Engineer: The target is an amino acid-binding protein from Spirochaetota, possibly a single domain of it: MTIKELSIFVQNKKGKLAAISRLMGENEINIRAFNMQDTAEGYGIFRLIVDYTEKAREILQANHFTVSETEVAALALPDKPNALYNLLNLFAENGLNVEYIYAGANSVVMIKLDDPNKAGQILQKEGLPLINNTLKI

The starting binder is this nanobody: QVQLQESGGGLVQPGGSLRLSCAASGDISNILASGWYRQSPGKQRELVATIPGGESRPHVYSVKGRFTISRENAKNAWYLQMNSLKPEDTGVYYCHALGPTGRKSWGQGTQVTVSS

Co-folded model of the target and the binder:
Amino acid sequence: MTIKELSIFVQNKKGKLAAISRLMGENEINIRAFNMQDTAEGYGIFRLIVDYTEKAREILQANHFTVSETEVAALALPDKPNALYNLLNLFAENGLNVEYIYAGANSVVMIKLDDPNKAGQILQKEGLPLINNTLKI
Amino acid sequence: QVQLQESGGGLVQPGGSLRLSCAASGDISNILASGWYRQSPGKQRELVATIPGGESRPHVYSVKGRFTISRENAKNAWYLQMNSLKPEDTGVYYCHALGPTGRKSWGQGTQVTVSS
């Protein structure tokens, strides 16, 4: 139903995103999707979807990055007008708030919703094309 | 949700010290960063110090070298040691926690007053 997302605390940001990205590639970990949230207060959250999440987390922690995990819905959307609107309107009509959303490869979107149990029920009921394995992104 | 409670504020003379404490409860397992902000009279709230989640050793995030932040993960608490206090340090000090989704949780604030 959901996939794992790594959230990496980044402070003093010069070169840090490049270092994280290099560390993934050096360890044969593919980045499937990413997002950077800048707080404007000198730190941010770098979000990664990778093919081998547990390995990536361990490598990042061993290299002194603070990493947390969260779960997001991953959906393959048609590359057509209104595809995103239809999805977001479904959530709005069901009282679900989108905390954040970002795109990955292959027309996949990652979505963090504020009520994961209700979101899971709605996504299953609607038969949406959920992706439950980061290897398939 | 994360609930935060500050303590340790008060009135102190210039050159004195205070140690602020923040106790965290609720959904604390995924706090990405912890810290302190302050709001001086007539000014906007500003970042004082942060420490990454999971760090258990004292972490010097210095306001001009006088403040030290530390985190005690076993107690779900973090601290701001403030030394050599000056009148311009007067304000309301808020602890905060950053979650993995980018949401910030805030305490209610504790007053620090530095005056002769």

Which site are we considering?

Analyst: Mostly a surface of strands, including target Phe9, Tyr43, Ile45 and Arg47, with loops contributing Gln11, Glu41 and Thr66. Numbering is sequential along each chain, with no antibody scheme. All structures and binding effects here are computed predictions, not laboratory measurements.

Engineer: What does p.Leu98Met do in the nanobody's CDR3?

Analyst: It comes out about level with the start, which remains the running best. Methionine is a more flexible hydrophobic residue, but neither design has a reliable pose in which to compare contacts.

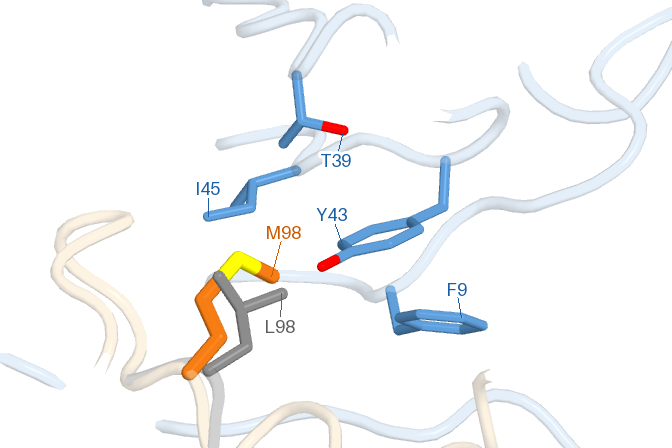
The p.Leu98Met substitution, with the old side chain gray, the new one orange, and target Phe9, Thr39, Tyr43 and Ile45 blue. These views use one predicted model apiece and draw its polar contacts as dashes; the text goes by what most predictions agree on, which may be fewer bonds.

Engineer: And an aromatic ring there, p.Leu98Tyr?

Analyst: That underperforms the start in silico. The extra bulk or polarity may fit poorly, though the placement is too uncertain to tell.

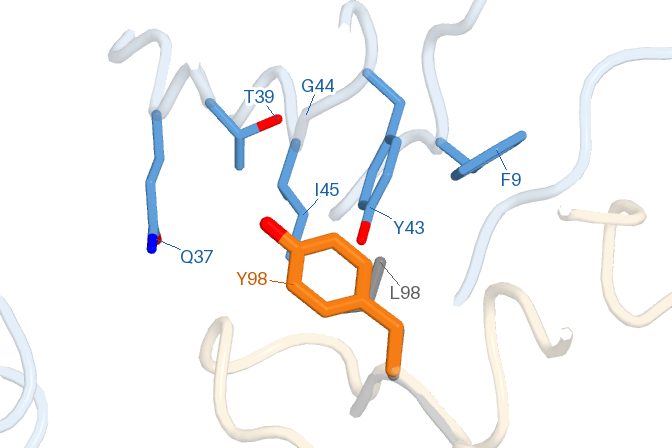
The p.Leu98Tyr substitution with target Phe9, Gln37, Thr39, Tyr43 and Ile45.

Engineer: What about p.Pro100Tyr, p.Thr101Ala and p.Gly102Glu together in CDR3?

Analyst: The variant comes out behind in the prediction. Replacing proline and glycine could reshape the loop, but no dependable contacts explain the result.

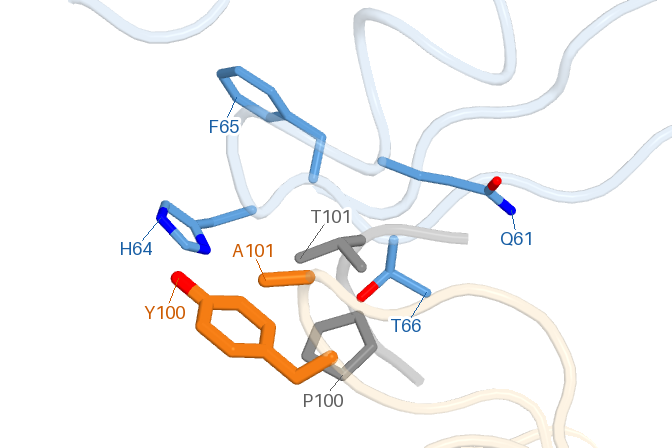
The p.Pro100Tyr and p.Thr101Ala substitutions with target Gln61, His64, Phe65 and Thr66, the old binder laid onto the new pose.

Engineer: Suppose p.Gly53Ala in CDR2 joins p.Pro100Leu, p.Thr101Gly and p.Lys104Arg in CDR3?

Analyst: This is expected to reduce affinity relative to the start. The pose remains unresolved, and no single substitution can be blamed.

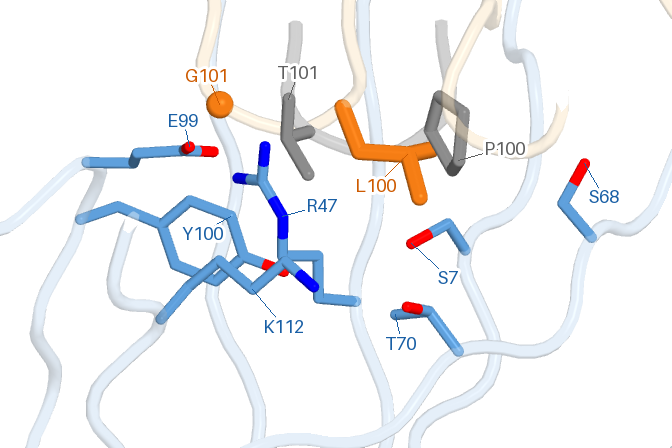
The p.Pro100Leu and p.Thr101Gly substitutions with target Ser7, Arg47, Ser68 and Lys112.

Engineer: How does p.Pro52Ile in CDR2 fare?

Analyst: It falls behind the start in the prediction. Isoleucine adds bulk and removes proline's backbone constraint. Either might matter, but there is no trustworthy interface to inspect.

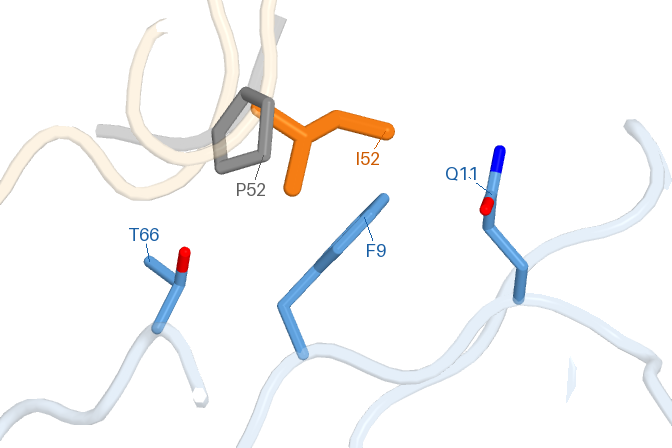
The p.Pro52Ile substitution with target Phe9, Gln11 and Thr66.

Engineer: And isoleucine one position along, p.Gly53Ile?

Analyst: That is expected to enhance affinity and becomes the running best. The nanobody now takes a credible pose, with the Ile53 backbone hydrogen-bonded to target Thr66. Since that bond doesn't use the side chain, isoleucine may help by restricting a loop that glycine leaves flexible.

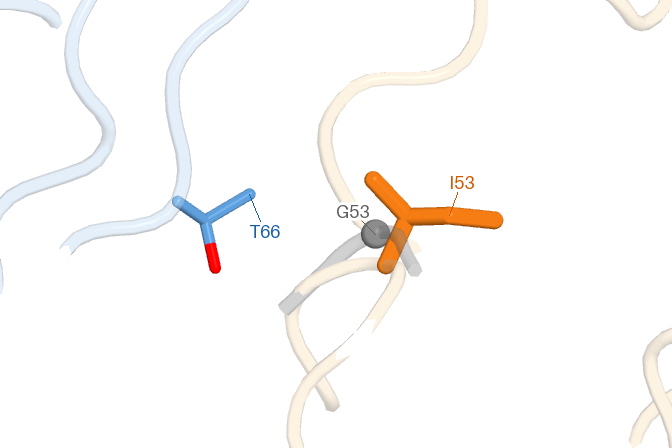
The p.Gly53Ile substitution with target Thr66.

Engineer: From there, what of p.Ala33Leu in CDR1 with p.Thr50Met, p.Pro52Ala and p.Ile53Val in CDR2?

Analyst: The combination is predicted to destabilize the complex. In the running best, binder Ala33 rests against target Phe9, binder Thr50 against target Tyr43, and binder Pro52 against target Phe9 and Thr66. The variant has no reliable placement. Larger residues at 33 and 50 may crowd those aromatic rings, though neither change is isolated.

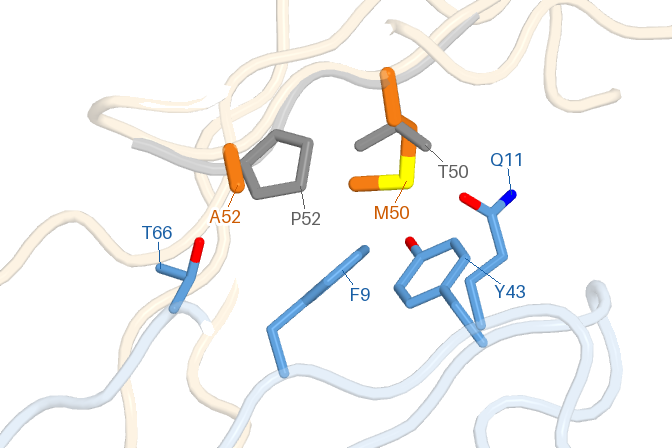
The p.Thr50Met and p.Pro52Ala substitutions with target Phe9, Gln11, Tyr43 and Thr66, the variant laid onto the earlier design's pose.

Engineer: What does p.Pro52Arg do alone?

Analyst: It comes out far behind in the prediction, and the pose becomes uncertain. Proline sits compactly against target Phe9 and Thr66, where a long, charged side chain plausibly cannot fit. The earlier isoleucine result also suggests limited room.

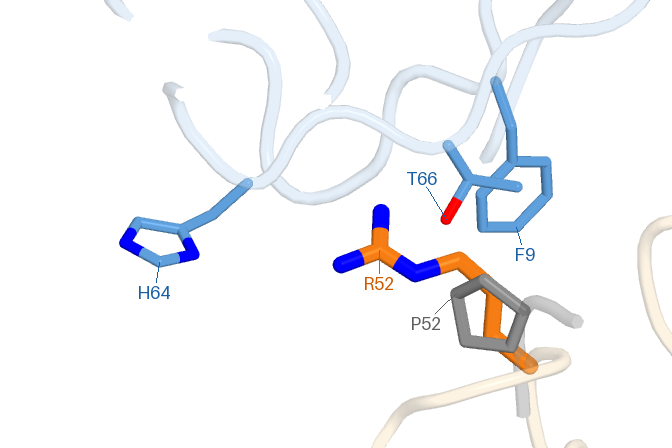
The p.Pro52Arg substitution with target Phe9, His64 and Thr66.

Engineer: How about p.Ile53Val and p.Glu55Ile in CDR2, plus p.Gly102Ser in CDR3?

Analyst: They underperform badly in silico, leaving no clear binding mode. Beforehand, binder Ile53 bonds to target Thr66, binder Glu55 grazes target His64 and Thr66, and binder Gly102 skims target Gln37, Ile45 and Arg47. Altered loop shape might explain the loss, but those contacts don't identify a culprit.

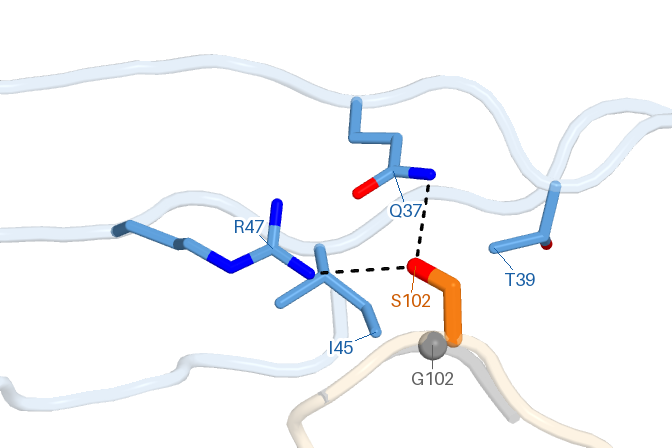
The p.Gly102Ser substitution with target Gln37, Thr39, Ile45 and Arg47.

Engineer: What happens with p.Pro100Lys in CDR3?

Analyst: Predicted affinity is essentially unchanged, so proline stays. Proline lies against target Ser68 and bonds through its backbone to target Ser7. Lysine instead bonds through its backbone to target Arg47 and reaches target Glu69, touching it and hydrogen-bonding to its backbone. Meanwhile, binder Leu32 loses target Thr66 and binder Thr101 loses target Tyr100, so gains and losses may cancel.

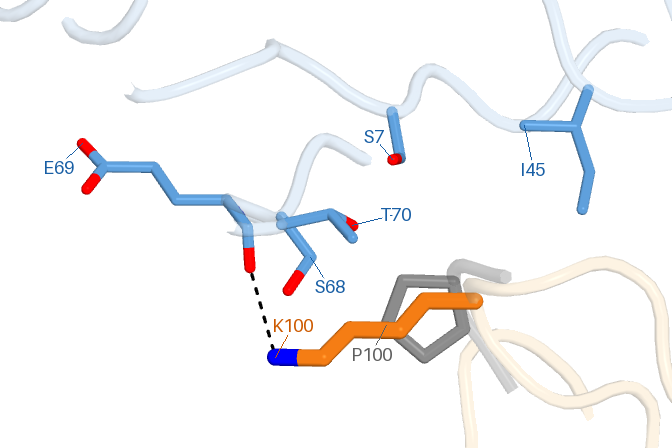
The p.Pro100Lys substitution with target Ser7, Ser68 and Glu69.

Engineer: And p.Leu32Pro in CDR1?

Analyst: It is expected to reduce affinity sharply. Leucine covers target Phe9, Ile45 and Thr66, whereas the proline variant has no dependable pose. Proline probably gives up hydrophobic reach and may also distort the loop.

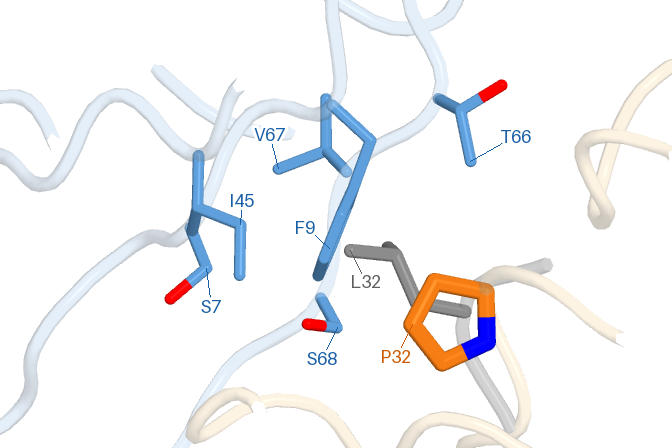
The p.Leu32Pro substitution with target Phe9, Ile45 and Thr66.

Engineer: What about p.Gly54Asp, p.Ser56Thr and p.Pro58Arg in CDR2?

Analyst: This variant comes out ahead in the prediction, and all three carry forward. None of the old residues contacts the target consistently. Now Asp54 touches and hydrogen-bonds to target Thr66, Arg58 hydrogen-bonds to target Gln11, and Thr56 stays unengaged. The new polar contacts may outweigh what goes: binder Ile53's bond to target Thr66, and the packing of binder His59 and Thr101 against target Gln11 and Tyr100, respectively.

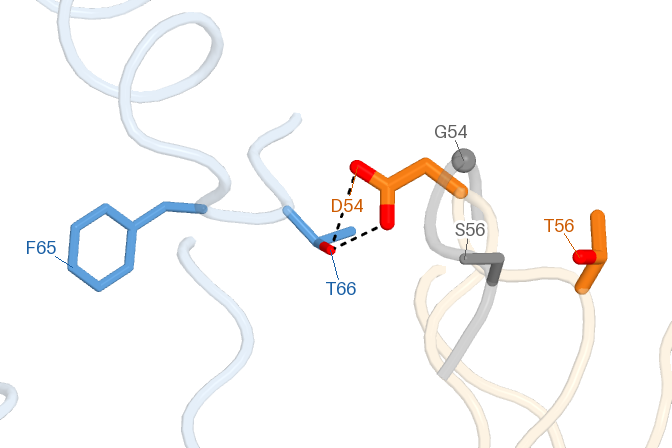
The p.Gly54Asp and p.Ser56Thr substitutions with target Phe65 and Thr66.

Engineer: How does p.Gly99Phe in CDR3 compare?

Analyst: It outperforms the running best in silico and is kept. Like glycine, phenylalanine only brushes target Ile45, so the benefit may come indirectly from loop shape. Binder Leu98 gains packing against target Thr39, and the backbones of binder Leu47 and Pro100 gain hydrogen bonds to target Glu41 and Arg47, respectively. Bonds disappear from binder Tyr37 to target Tyr43, and from binder Thr50 and Arg58 to target Gln11.

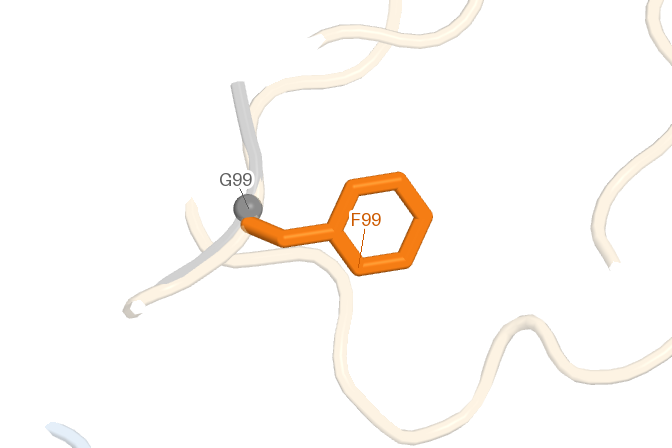
The p.Gly99Phe substitution, with no target residue close enough to be drawn.

Engineer: Suppose p.Leu32Val in CDR1 accompanies p.Thr101Ile and p.Gly102Asn in CDR3?

Analyst: That is predicted to destabilize the complex greatly, and no convincing pose remains. In the running best, Leu32 covers target Phe9 and Ile45, while Thr101 leans on target Lys112 and bonds through its backbone to target Arg47. Valine may fall short, isoleucine may suit those charged neighbors poorly, or the loop may need Gly102. These effects can't be separated.

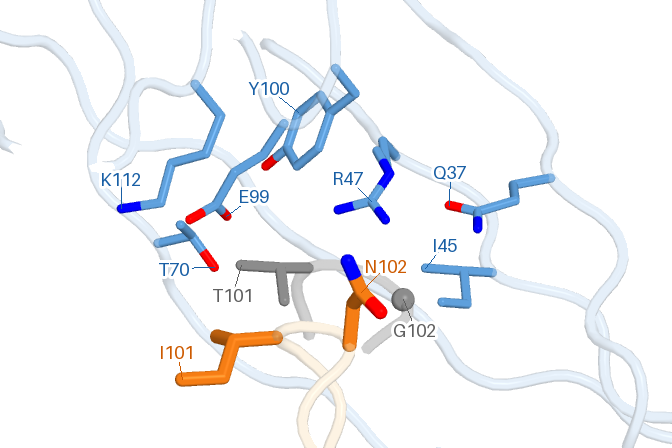
The p.Thr101Ile and p.Gly102Asn substitutions with target Gln37, Ile45, Arg47 and Lys112.

Engineer: What about p.Leu32Phe by itself?

Analyst: It underperforms in silico. The ring keeps leucine's contacts with target Phe9 and Ile45 and adds target Ser7, Ile8, Thr66, Val67 and Ser68. Binder Arg58 regains its bond to target Gln11 and binder Leu98 meets target Tyr43, while binder Leu47 loses its bond to target Glu41. The contacts don't readily explain the decline, though the ring may be a tight fit.

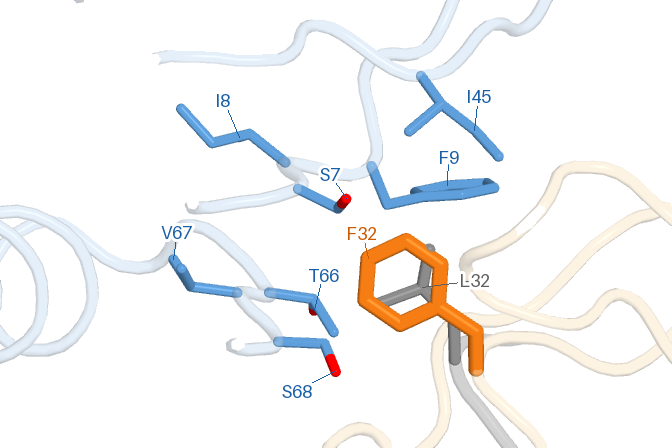
The p.Leu32Phe substitution with target Ser7, Phe9, Ile45, Thr66 and Ser68.

Engineer: And p.Ile28Thr, p.Asn30Lys and p.Leu32Phe in CDR1, with p.Pro52Ala in CDR2?

Analyst: Together they are predicted to stabilize the complex, giving a new running best. Position 28 has no steady contact before or after. Lys30 hydrogen-bonds to the backbone of target Glu69, where asparagine had no lasting partner. Phe32 extends beyond target Phe9 and Ile45 to Ser7, Thr66 and Ser68, and Ala52 keeps target Phe9 while trading Thr66 for Gln11.

Elsewhere, binder Ala33 meets target Tyr43, and binder Tyr37 touches and bonds to target Glu41. Binder Leu47 loses its bond to target Glu41 and its packing against target Tyr43, and binder Asp54 loses its bond to target Thr66. Because Phe32 alone comes out behind, its companions evidently matter. Perhaps the smaller Ala52 makes room, or Lys30 compensates.

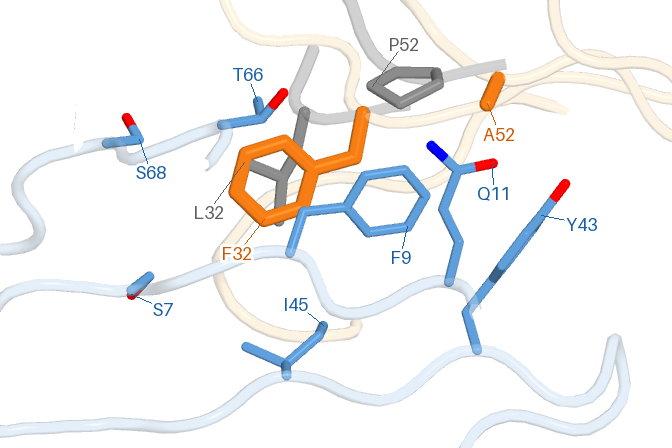
The p.Leu32Phe and p.Pro52Ala substitutions with target Phe9, Gln11, Ile45 and Thr66.

Engineer: What of p.Thr56Ser in CDR2 with p.Leu98Phe and p.Thr101Ile in CDR3?

Analyst: The variant lands far behind in the prediction and cannot be placed reliably. Beforehand, binder Thr56 only grazes target Gln11, binder Leu98 rests on target Thr39, and binder Thr101 engages target Arg47 and Lys112. An aromatic at 98 and isoleucine at 101 each appear in another losing variant, so both are suspects.

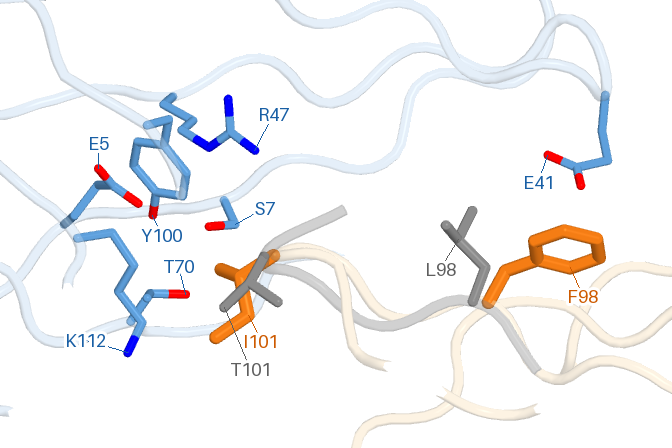
The p.Leu98Phe and p.Thr101Ile substitutions with target Glu41, Arg47, Tyr100 and Lys112, the variant laid onto the earlier design's pose.

Engineer: Which design is best overall?

Analyst: The one carrying p.Ile28Thr, p.Asn30Lys, p.Leu32Phe, p.Pro52Ala, p.Gly53Ile, p.Gly54Asp, p.Ser56Thr, p.Pro58Arg and p.Gly99Phe. It comes out far ahead of the start in the prediction, with moderate confidence in its interface: QVQLQESGGGLVQPGGSLRLSCAASGDTSKIFASGWYRQSPGKQRELVATIAIDETRRHVYSVKGRFTISRENAKNAWYLQMNSLKPEDTGVYYCHALFPTGRKSWGQGTQVTVSS

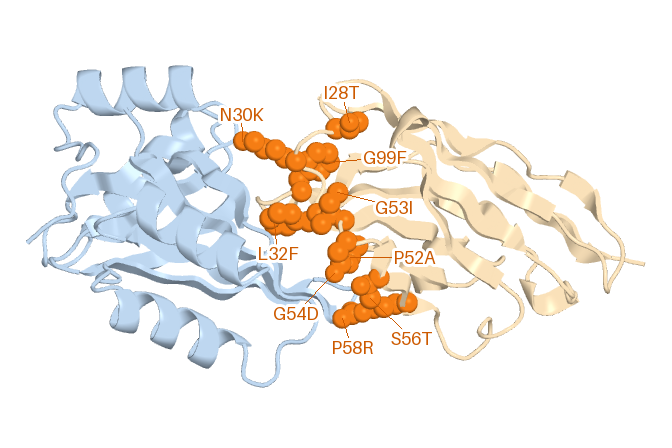
The whole final complex, with the target pale blue, the binder pale orange, and side chains that differ from the start as orange spheres.

Engineer: So what does this target want from a binder?

Analyst: The predictions favor hydrophobic cover over target Phe9, Tyr43 and Ile45, from a sizable residue at binder position 32 and compact ones at 33 and 52. Phe32 is favored only together with its accompanying substitutions. Replacing glycine with Ile53 or Phe99 helps in each case, possibly by shaping the loops.

Around that patch, the modelled interface is largely polar. Binder Asp54 and Arg58 hydrogen-bond to target Gln11, binder Thr50 to target Tyr43, and binder Lys30 to the backbone of target Glu69. Target Glu41 takes hydrogen bonds from binder Tyr37 and His96 and a salt bridge from binder Lys104, while binder Arg103 pairs with target Glu99. None of these polar residues is varied alone.

The predictions also favor keeping binder Leu98, Thr101 and Gly102, although the latter two change only in combinations. They disfavor proline at 32, isoleucine or arginine at 52, and probably aromatic rings at 98.